# Design review: a minibinder against a bacterial DUF2829 protein

The target is a bacterial DUF2829 domain-containing protein. Its site combines one face of a helix, the loop that follows it, and a strand running into the C-terminal tail.

Target sequence: MEPQGKVDGCFIQVQQGIGWAIKQLQHGLKVRRRNWNGKGQWLGLQNADGQSMNTLPYVYIVTVDGHRVPWLCSQTDLLSTDWEIATAE

Starting binder, 91 residues: SYHLSPEQRRVLQLILVLAIEIIEFLDEKGEDSLKNEVKQFVEDNRGTSDFLGALQRLQGLVADHKEAASKFASKFKELIQKVKEFNAANQ

The predicted pose of the binder on its target:
């Protein structure tokens, strides 16, 4: 649901679920939940490359401290519709 | 970042979502080179406060692709107008 009075006449749907978020990660883009604004967290997808010991892709989360860890998707995250492209923090 | 207000962040999201819609359209059409340029646009503009410039650059990227330019023309027009109104209100 769009907040009242904040974006008058918005023509672009902003309800974006986990499927949308995963698609953006697969494009190499970074995503976050809107609920995470101000916390400095975002998700990325690590594919297998020649630079890492990992041979399977995985989704990681980066904390405000800059630590990359495997992301453990909660049920709340899975069912949320407030996914967006991560902006610079 | 803390450099963008909540309302600026929302405006930026509208721009980036438009870029994502374009990426999805180009992916469907097999236009991999242009798709990658728009993906680079998203990465380059994750923190911009030059919303009008960003929109004009995005529009310029797709201008020579007639089908994409046509498909997104009204969305560009509407969002450019909203950004102009936003900028005027915050002068």
């Amino acid at each position: 649901m769009e907040p009242q009075g904040k974006v008058d006449g918005c023509f672009i749907q902003v309800q974006q679920g986990i499927g949308w978020a995963i698609k953006q990660l697969q494009h190499g883009l970074k995503v976050r939940r809107r609920n995470w604004n101000g916390k400095g967290q975002w998700l990325g997808l690590q594919n297998a490359d020649g630079q890492s010991m990992n041979t399977l892709p995985y989704v990681y989360i980066v904390t405000v401290d800059g630590h990359r860890v495997p992301w453990l998707c909660s049920q709340t995250d899975l069912l949320s519709t407030d996914w967006e492209i991560a902006t610079a923090e | 970042s803390y450099h963008l207000s909540p309302e600026q962040r929302r405006v930026l999201q509208l721009i980036l979502v438009l870029a994502i819609e374009i990426i999805e359209f180009l992916d469907e059409k097999g236009e991999d080179s242009l798709k990658n340029e728009v993906k680079q646009f998203v990465e380059d503009n994750r923190g911009t406060s030059d919303f009008l410039g960003a929109l004009q650059r995005l529009q310029g990227l797709v201008a020579d692709h007639k089908e994409a330019a046509s498909k997104f023309a009204s969305k560009f027009k509407e969002l450019i107008q909203k950004v102009k109104e936003f900028n005027a209100a915050n002068q």

All structures and binding effects described here are computed, and none is measured.

In the starting design, the binder's first helix lies across the site. Its R9, L12, Q13 and L16 meet the target's strand and tail, from E84 to E89, while its I20, I23 and E24 face the target helix. Binder K39, V42 and R46, from helix 2 and the next loop, add a flanking row of contacts. This design is the first lead.

## Round 1: Y2P

Y2P leaves computed binding essentially unchanged and is not kept. The loop tyrosine only grazes target E89, and proline makes no lasting contact. Binder E43 gains a salt bridge to target K30, with no evident net benefit.

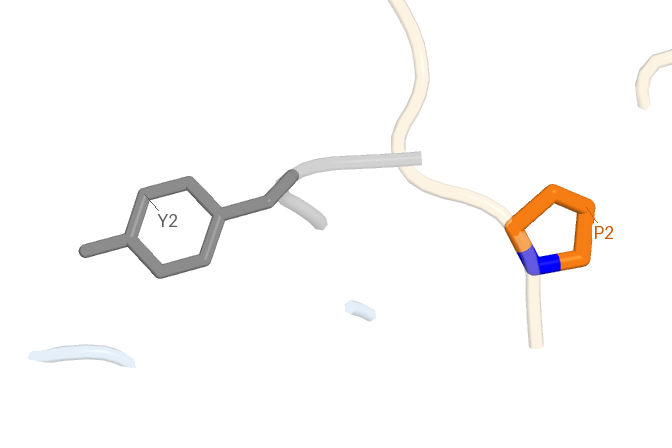
Y2P, with the old binder overlaid on the new pose, the old side chain gray and the new one orange; target residues, blue in other close-ups, are too distant to appear. Only one of the repeated predictions is pictured each time, with dashes for its possible hydrogen bonds; the text counts only contacts that most of the models share.

## Round 2: L12Y/L18Y

L12Y/L18Y underperforms the current lead badly in silico. In helix 1, L12 rests against target T87, while L18 has no stable target partner. The variant cannot be placed reliably, so neither tyrosine can be singled out.

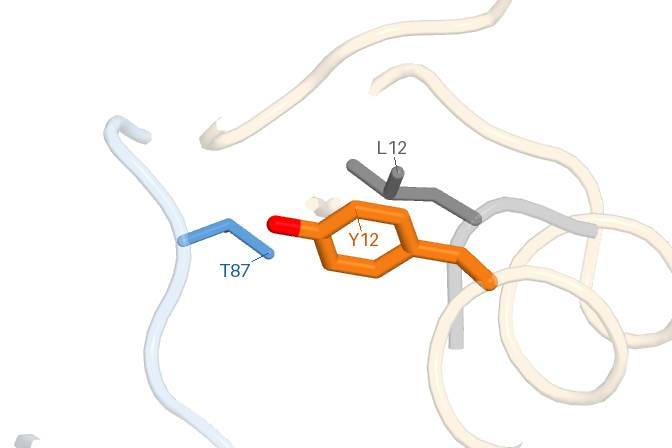
L12Y beside target T87.

## Round 3: Q13Y

With Q13Y, computed binding goes down sharply. Binder Q13 lies against target E84 and hydrogen-bonds to the backbone of target I85. The variant's pose is uncertain, but a rigid aromatic ring probably cannot reproduce the amide's bond to the strand.

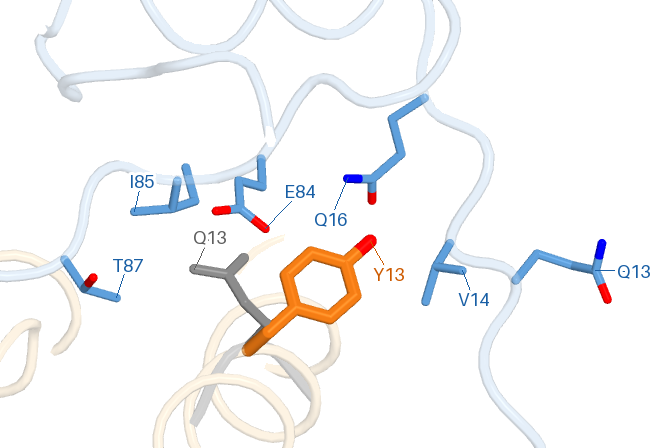
Q13Y overlaid on the earlier pose, among target Q16, E84, I85 and T87.

## Round 4: Q13M/E43K

Q13M/E43K is expected to hurt binding. Methionine lacks the amide that bonds to target I85, and E43K puts a positive charge on helix 2 near target K30. Either could contribute, though no dependable pose emerges to show it.

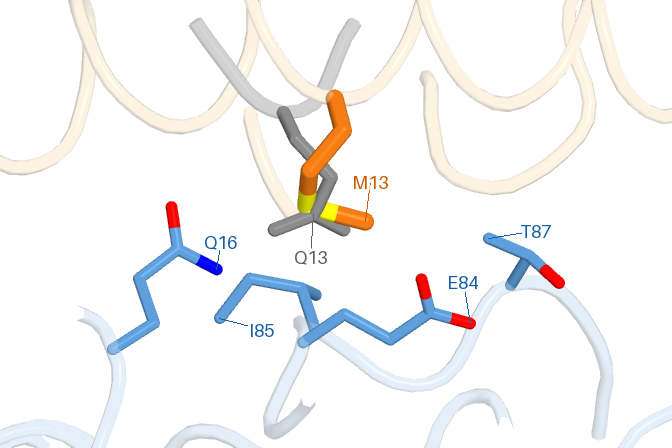
Q13M with target Q16, E84, I85 and T87.

## Round 5: I20F/D27L

Computed binding falls steeply with I20F/D27L. Binder I20 sits among target Q24, L29 and I85, and binder D27 brushes target H27. Phenylalanine may crowd the interface, but the pose is unresolved and the two effects cannot be separated.

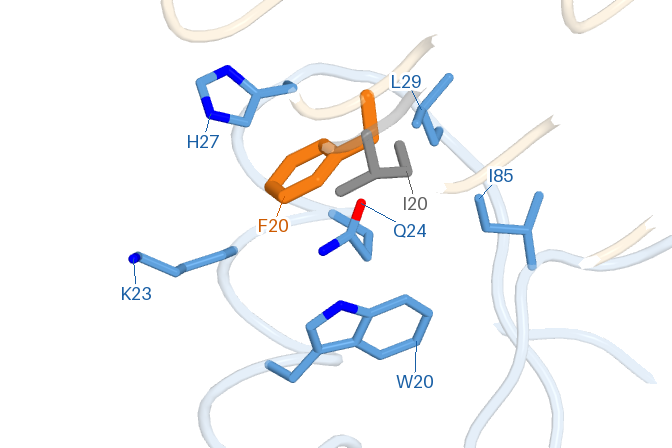
I20F amid target Q24, H27, L29 and I85.

## Round 6: I20V

I20V outperforms the starting design by a wide margin in silico and becomes the current lead. Valine, one carbon smaller, keeps target Q24 and I85 but releases target L29. The binder shifts, bringing its K39 against target L29 and its E43 into a salt bridge with target K30. The smaller side chain plausibly lets helix 2 seat better.

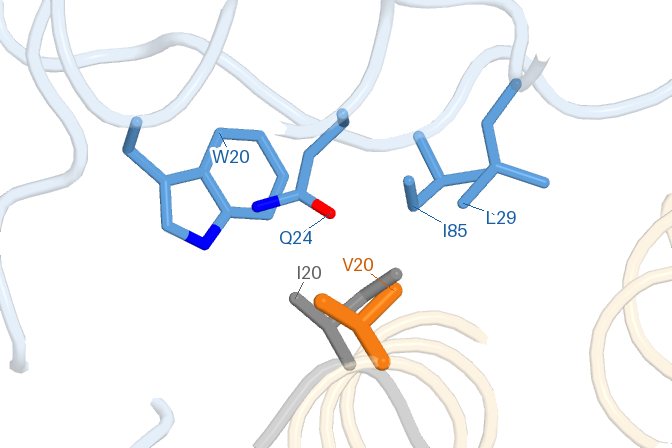
I20V with target W20, Q24, L29 and I85.

## Round 7: V20F

V20F lowers computed binding. The ring reaches target K23, Q24, H27 and L29 but leaves target I85. Binder E24 loses its hold on target K23 and Q24, and binder K39 comes off target L29. The bulky residue seems to gain contacts at its neighbors' expense.

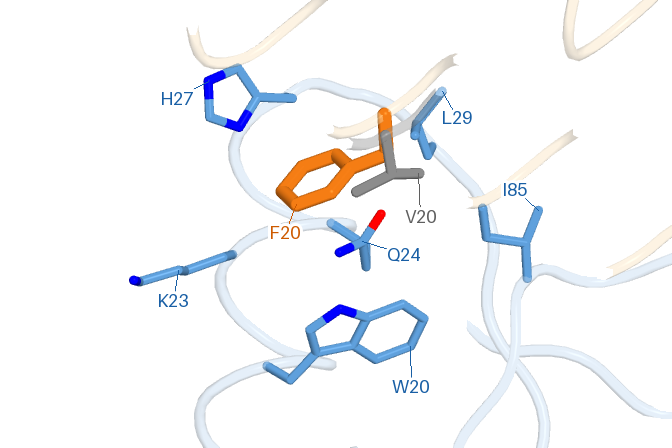
V20F among target K23, Q24, H27, L29 and I85.

## Round 8: R10H/L12F

R10H/L12F underperforms the current lead in silico. Histidine removes a positive charge near target R34, which should in principle ease repulsion, and phenylalanine still meets target T87. However, helix 2 loses both the K39 contact with target L29 and the salt bridge to target K30. Neither mutation is tested alone.

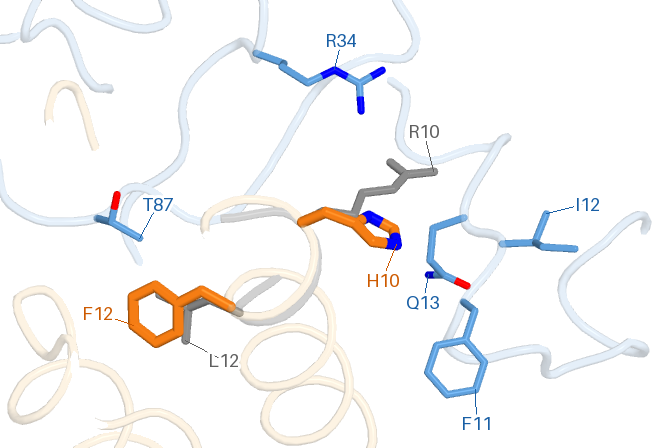
R10H/L12F with target F11, R34 and T87.

## Round 9: Q13M/E24D

Q13M/E24D is expected to hurt binding substantially. Methionine touches target E84 and I85 without the backbone hydrogen bond. Binder D24 forms a salt bridge to target K23 and a hydrogen bond to target H27, but helix 2 loses its bonds to target H27 and K30, and binder L12 leaves target T87. The new polar contacts apparently fail to compensate.

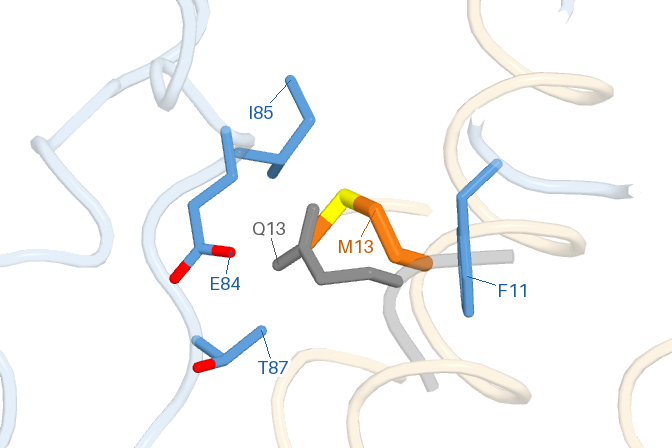
Q13M near target F11, E84, I85 and T87.

## Round 10: L14D/E78D

Computed binding goes down with L14D/E78D. Binder L14 only skims target F11, and neither new aspartate holds a target contact. The pose nevertheless moves, breaking the salt bridge to target K30. Aspartate's low helix propensity may unsettle helix 1 or helix 4, since the direct contacts explain little.

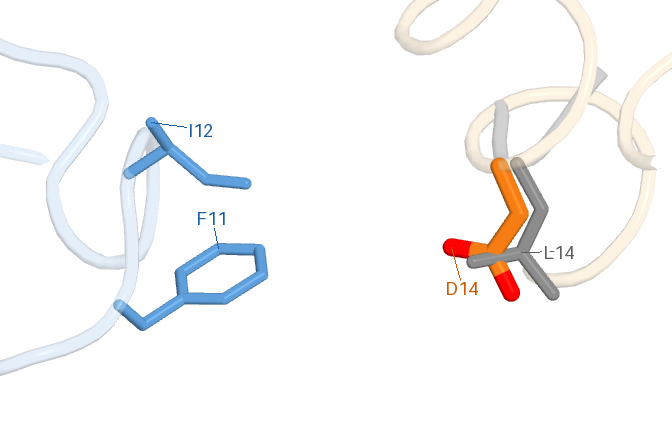
L14D beside target F11 and I12.

## Round 11: Q13Y/L16N

In silico, Q13Y/L16N falls far below the current lead. Tyrosine keeps target E84 but forfeits the backbone bond to target I85, while asparagine sets a polar group against that residue's hydrophobic side chain. The binder shifts, its R46 loses the hydrogen bond to target A86, and the salt bridge to target K30 opens.

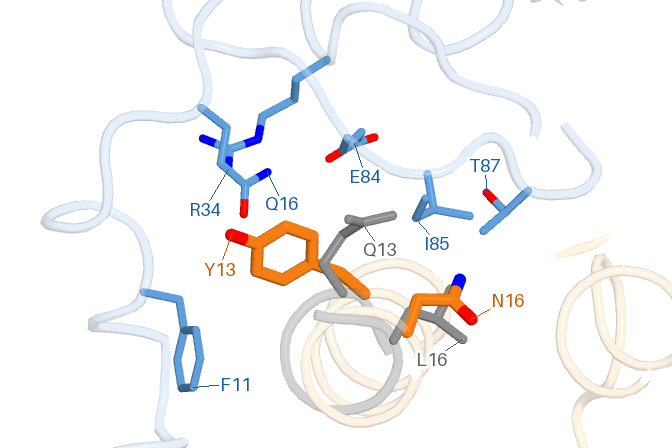
Q13Y/L16N with target E84, I85 and T87.

## Round 12: Q13M/E24Q

Q13M/E24Q brings a large drop in computed binding. It removes the amide that bonds to target I85 and neutralizes binder E24, which contacts target K23 and Q24. Without a trustworthy pose, the share of each mutation is unknown.

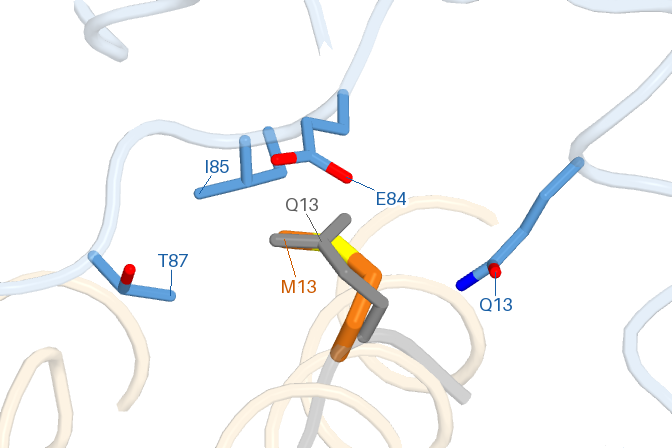
Binder Q13M with target Q13, E84, I85 and T87.

## Round 13: K39Y

K39Y underperforms in silico. Tyrosine on helix 2 retains target L29, but its hydrogen bond goes to the backbone of target G28 in place of H27. The pose shifts and the salt bridge to target K30 disappears, suggesting that the ring fits only by displacing the helix.

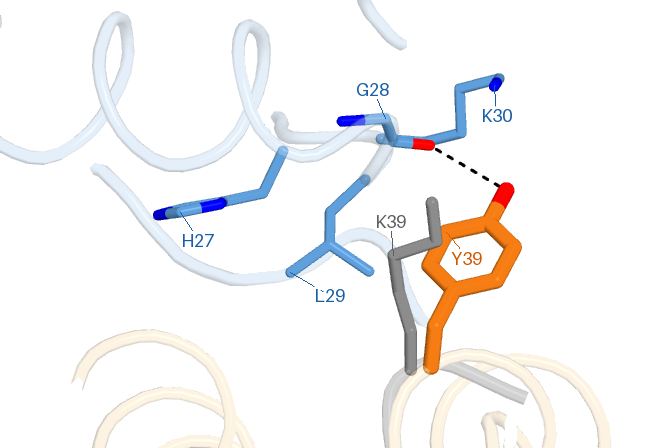
K39Y alongside target H27, G28, L29 and K30.

## Round 14: L12Y/L14I

L12Y/L14I is expected to hurt binding severely. Tyrosine stays on target T87 and isoleucine engages target F11, but the binder moves. Its R46 loses the main-chain bond to target A88, and its K39 and E43 part from target L29 and K30. Every variant with an aromatic residue at position 12 fares poorly, though each carries a second mutation.

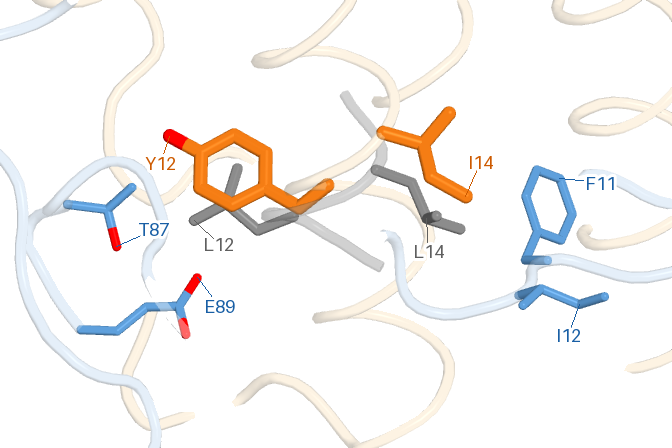
L12Y/L14I with target F11, I12, T87 and E89.

## Round 15: L16H

L16H sends computed binding far down. Histidine still touches target I85, but the salt bridge to target K30 is lost. A polar, flat ring is probably a poor substitute for leucine against an aliphatic side chain.

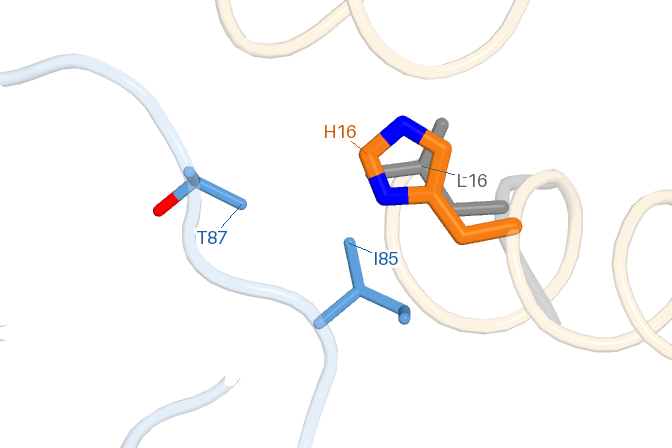
L16H beside target I85 and T87.

## Round 16: Q13N

Q13N underperforms the current lead in silico. Asparagine retains an amide and the contact with target E84, yet makes no bond to the target I85 backbone, presumably because it is too short. The binder's salt bridges to target E89 and K30 also go.

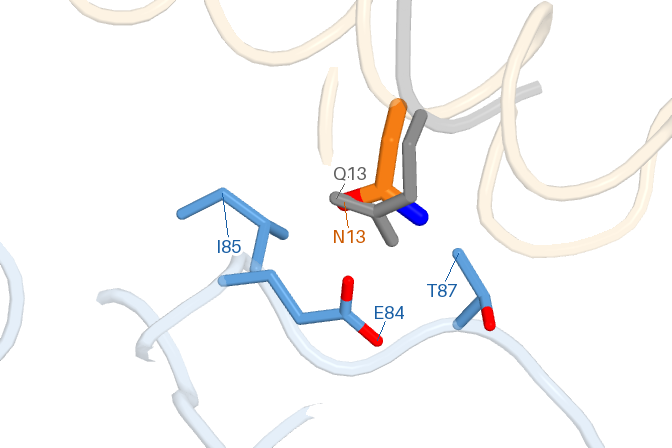
Q13N with target E84, I85 and T87.

## Round 17: Y2P/K35M

With Y2P/K35M, computed binding goes up, and both mutations join I20V in the current lead. Proline has no stable target partner. Methionine on helix 2 lightly touches target H27, and binder K39 now packs against that histidine too. The neutral result of Y2P in round 1 points toward K35M, although that test used a different background.

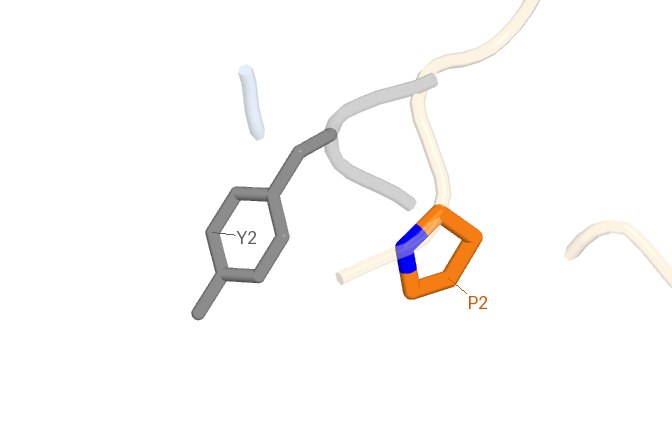
Y2P, with the old binder overlaid on the new pose and no target residue near enough to draw.

## Round 18: K39Q/K75R

K39Q/K75R underperforms the new lead heavily in silico. Glutamine keeps the backbone bond to target H27, but its packing moves from that residue to target L29. On helix 4, arginine brings a positive charge close to target K6, where the lysine had no steady contact. Altered packing, repulsion or both could be responsible.

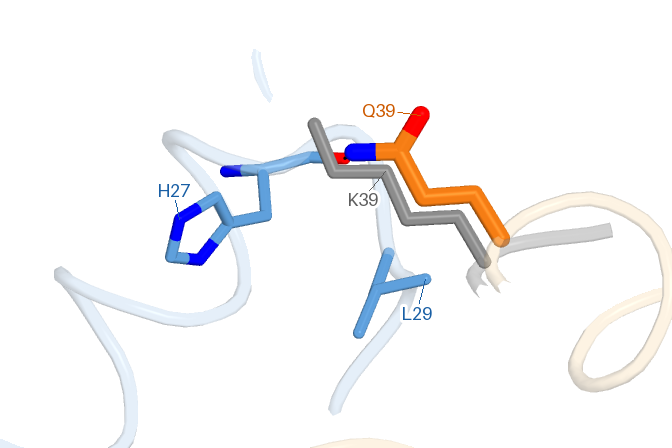
K39Q beside target H27 and L29.

## Round 19: Q13K

Q13K is expected to hurt binding. Lysine gains a salt bridge with target E84 and touches target T87, but gives up the hydrogen bond to the target I85 backbone. That bond appears to be worth more here than a charge pair.

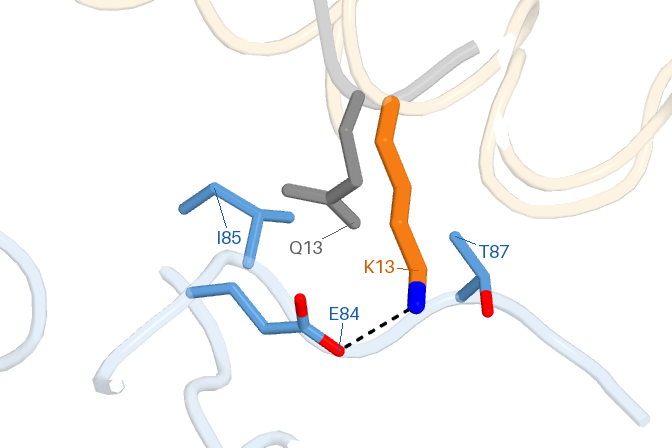
Q13K with target E84, I85 and T87.

## The final design and what the predictions favor

The best design is Y2P/I20V/K35M. It far outperforms the start in silico, and its interface is predicted with confidence.

Final sequence: SPHLSPEQRRVLQLILVLAVEIIEFLDEKGEDSLMNEVKQFVEDNRGTSDFLGALQRLQGLVADHKEAASKFASKFKELIQKVKEFNAANQ

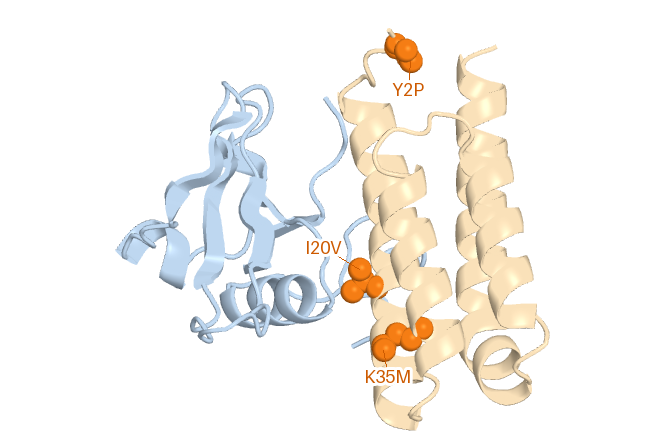
The final complex, with the target pale blue, the binder pale orange and the side chains changed by Y2P/I20V/K35M as orange spheres.

Along the target's strand and tail, the predictions favor backbone hydrogen bonds supported by aliphatic packing. Binder position 13 does best as glutamine, whose amide reaches the backbone of target I85; asparagine, lysine and tyrosine each fall short. Leucine is preferred at position 16 against target I85 and, less certainly, at position 12 against target T87. Binder R46 bonds to the backbone of target A86 and A88, and binder R9 pairs with target E89, though neither arginine is varied.

At the target's helix and adjoining loop, the predictions favor a small hydrophobic residue at binder position 20, with valine ahead of isoleucine and phenylalanine. The best design surrounds target H27 with binder I23, D27 and K39, with M35 at the edge. It also sets binder E24 against target K23 and Q24, binder V42 against target L29, and binder E43 opposite target K30. That last salt bridge vanishes in many poorer variants, although gaining it does not ensure improvement.

The modelled results argue against bulk at position 20, polar residues at 16, any tested replacement for glutamine at 13, tyrosine at 39 and probably aromatics at 12. They favor side chains that let both binder helices stay seated over those that add a local contact and disturb the rest.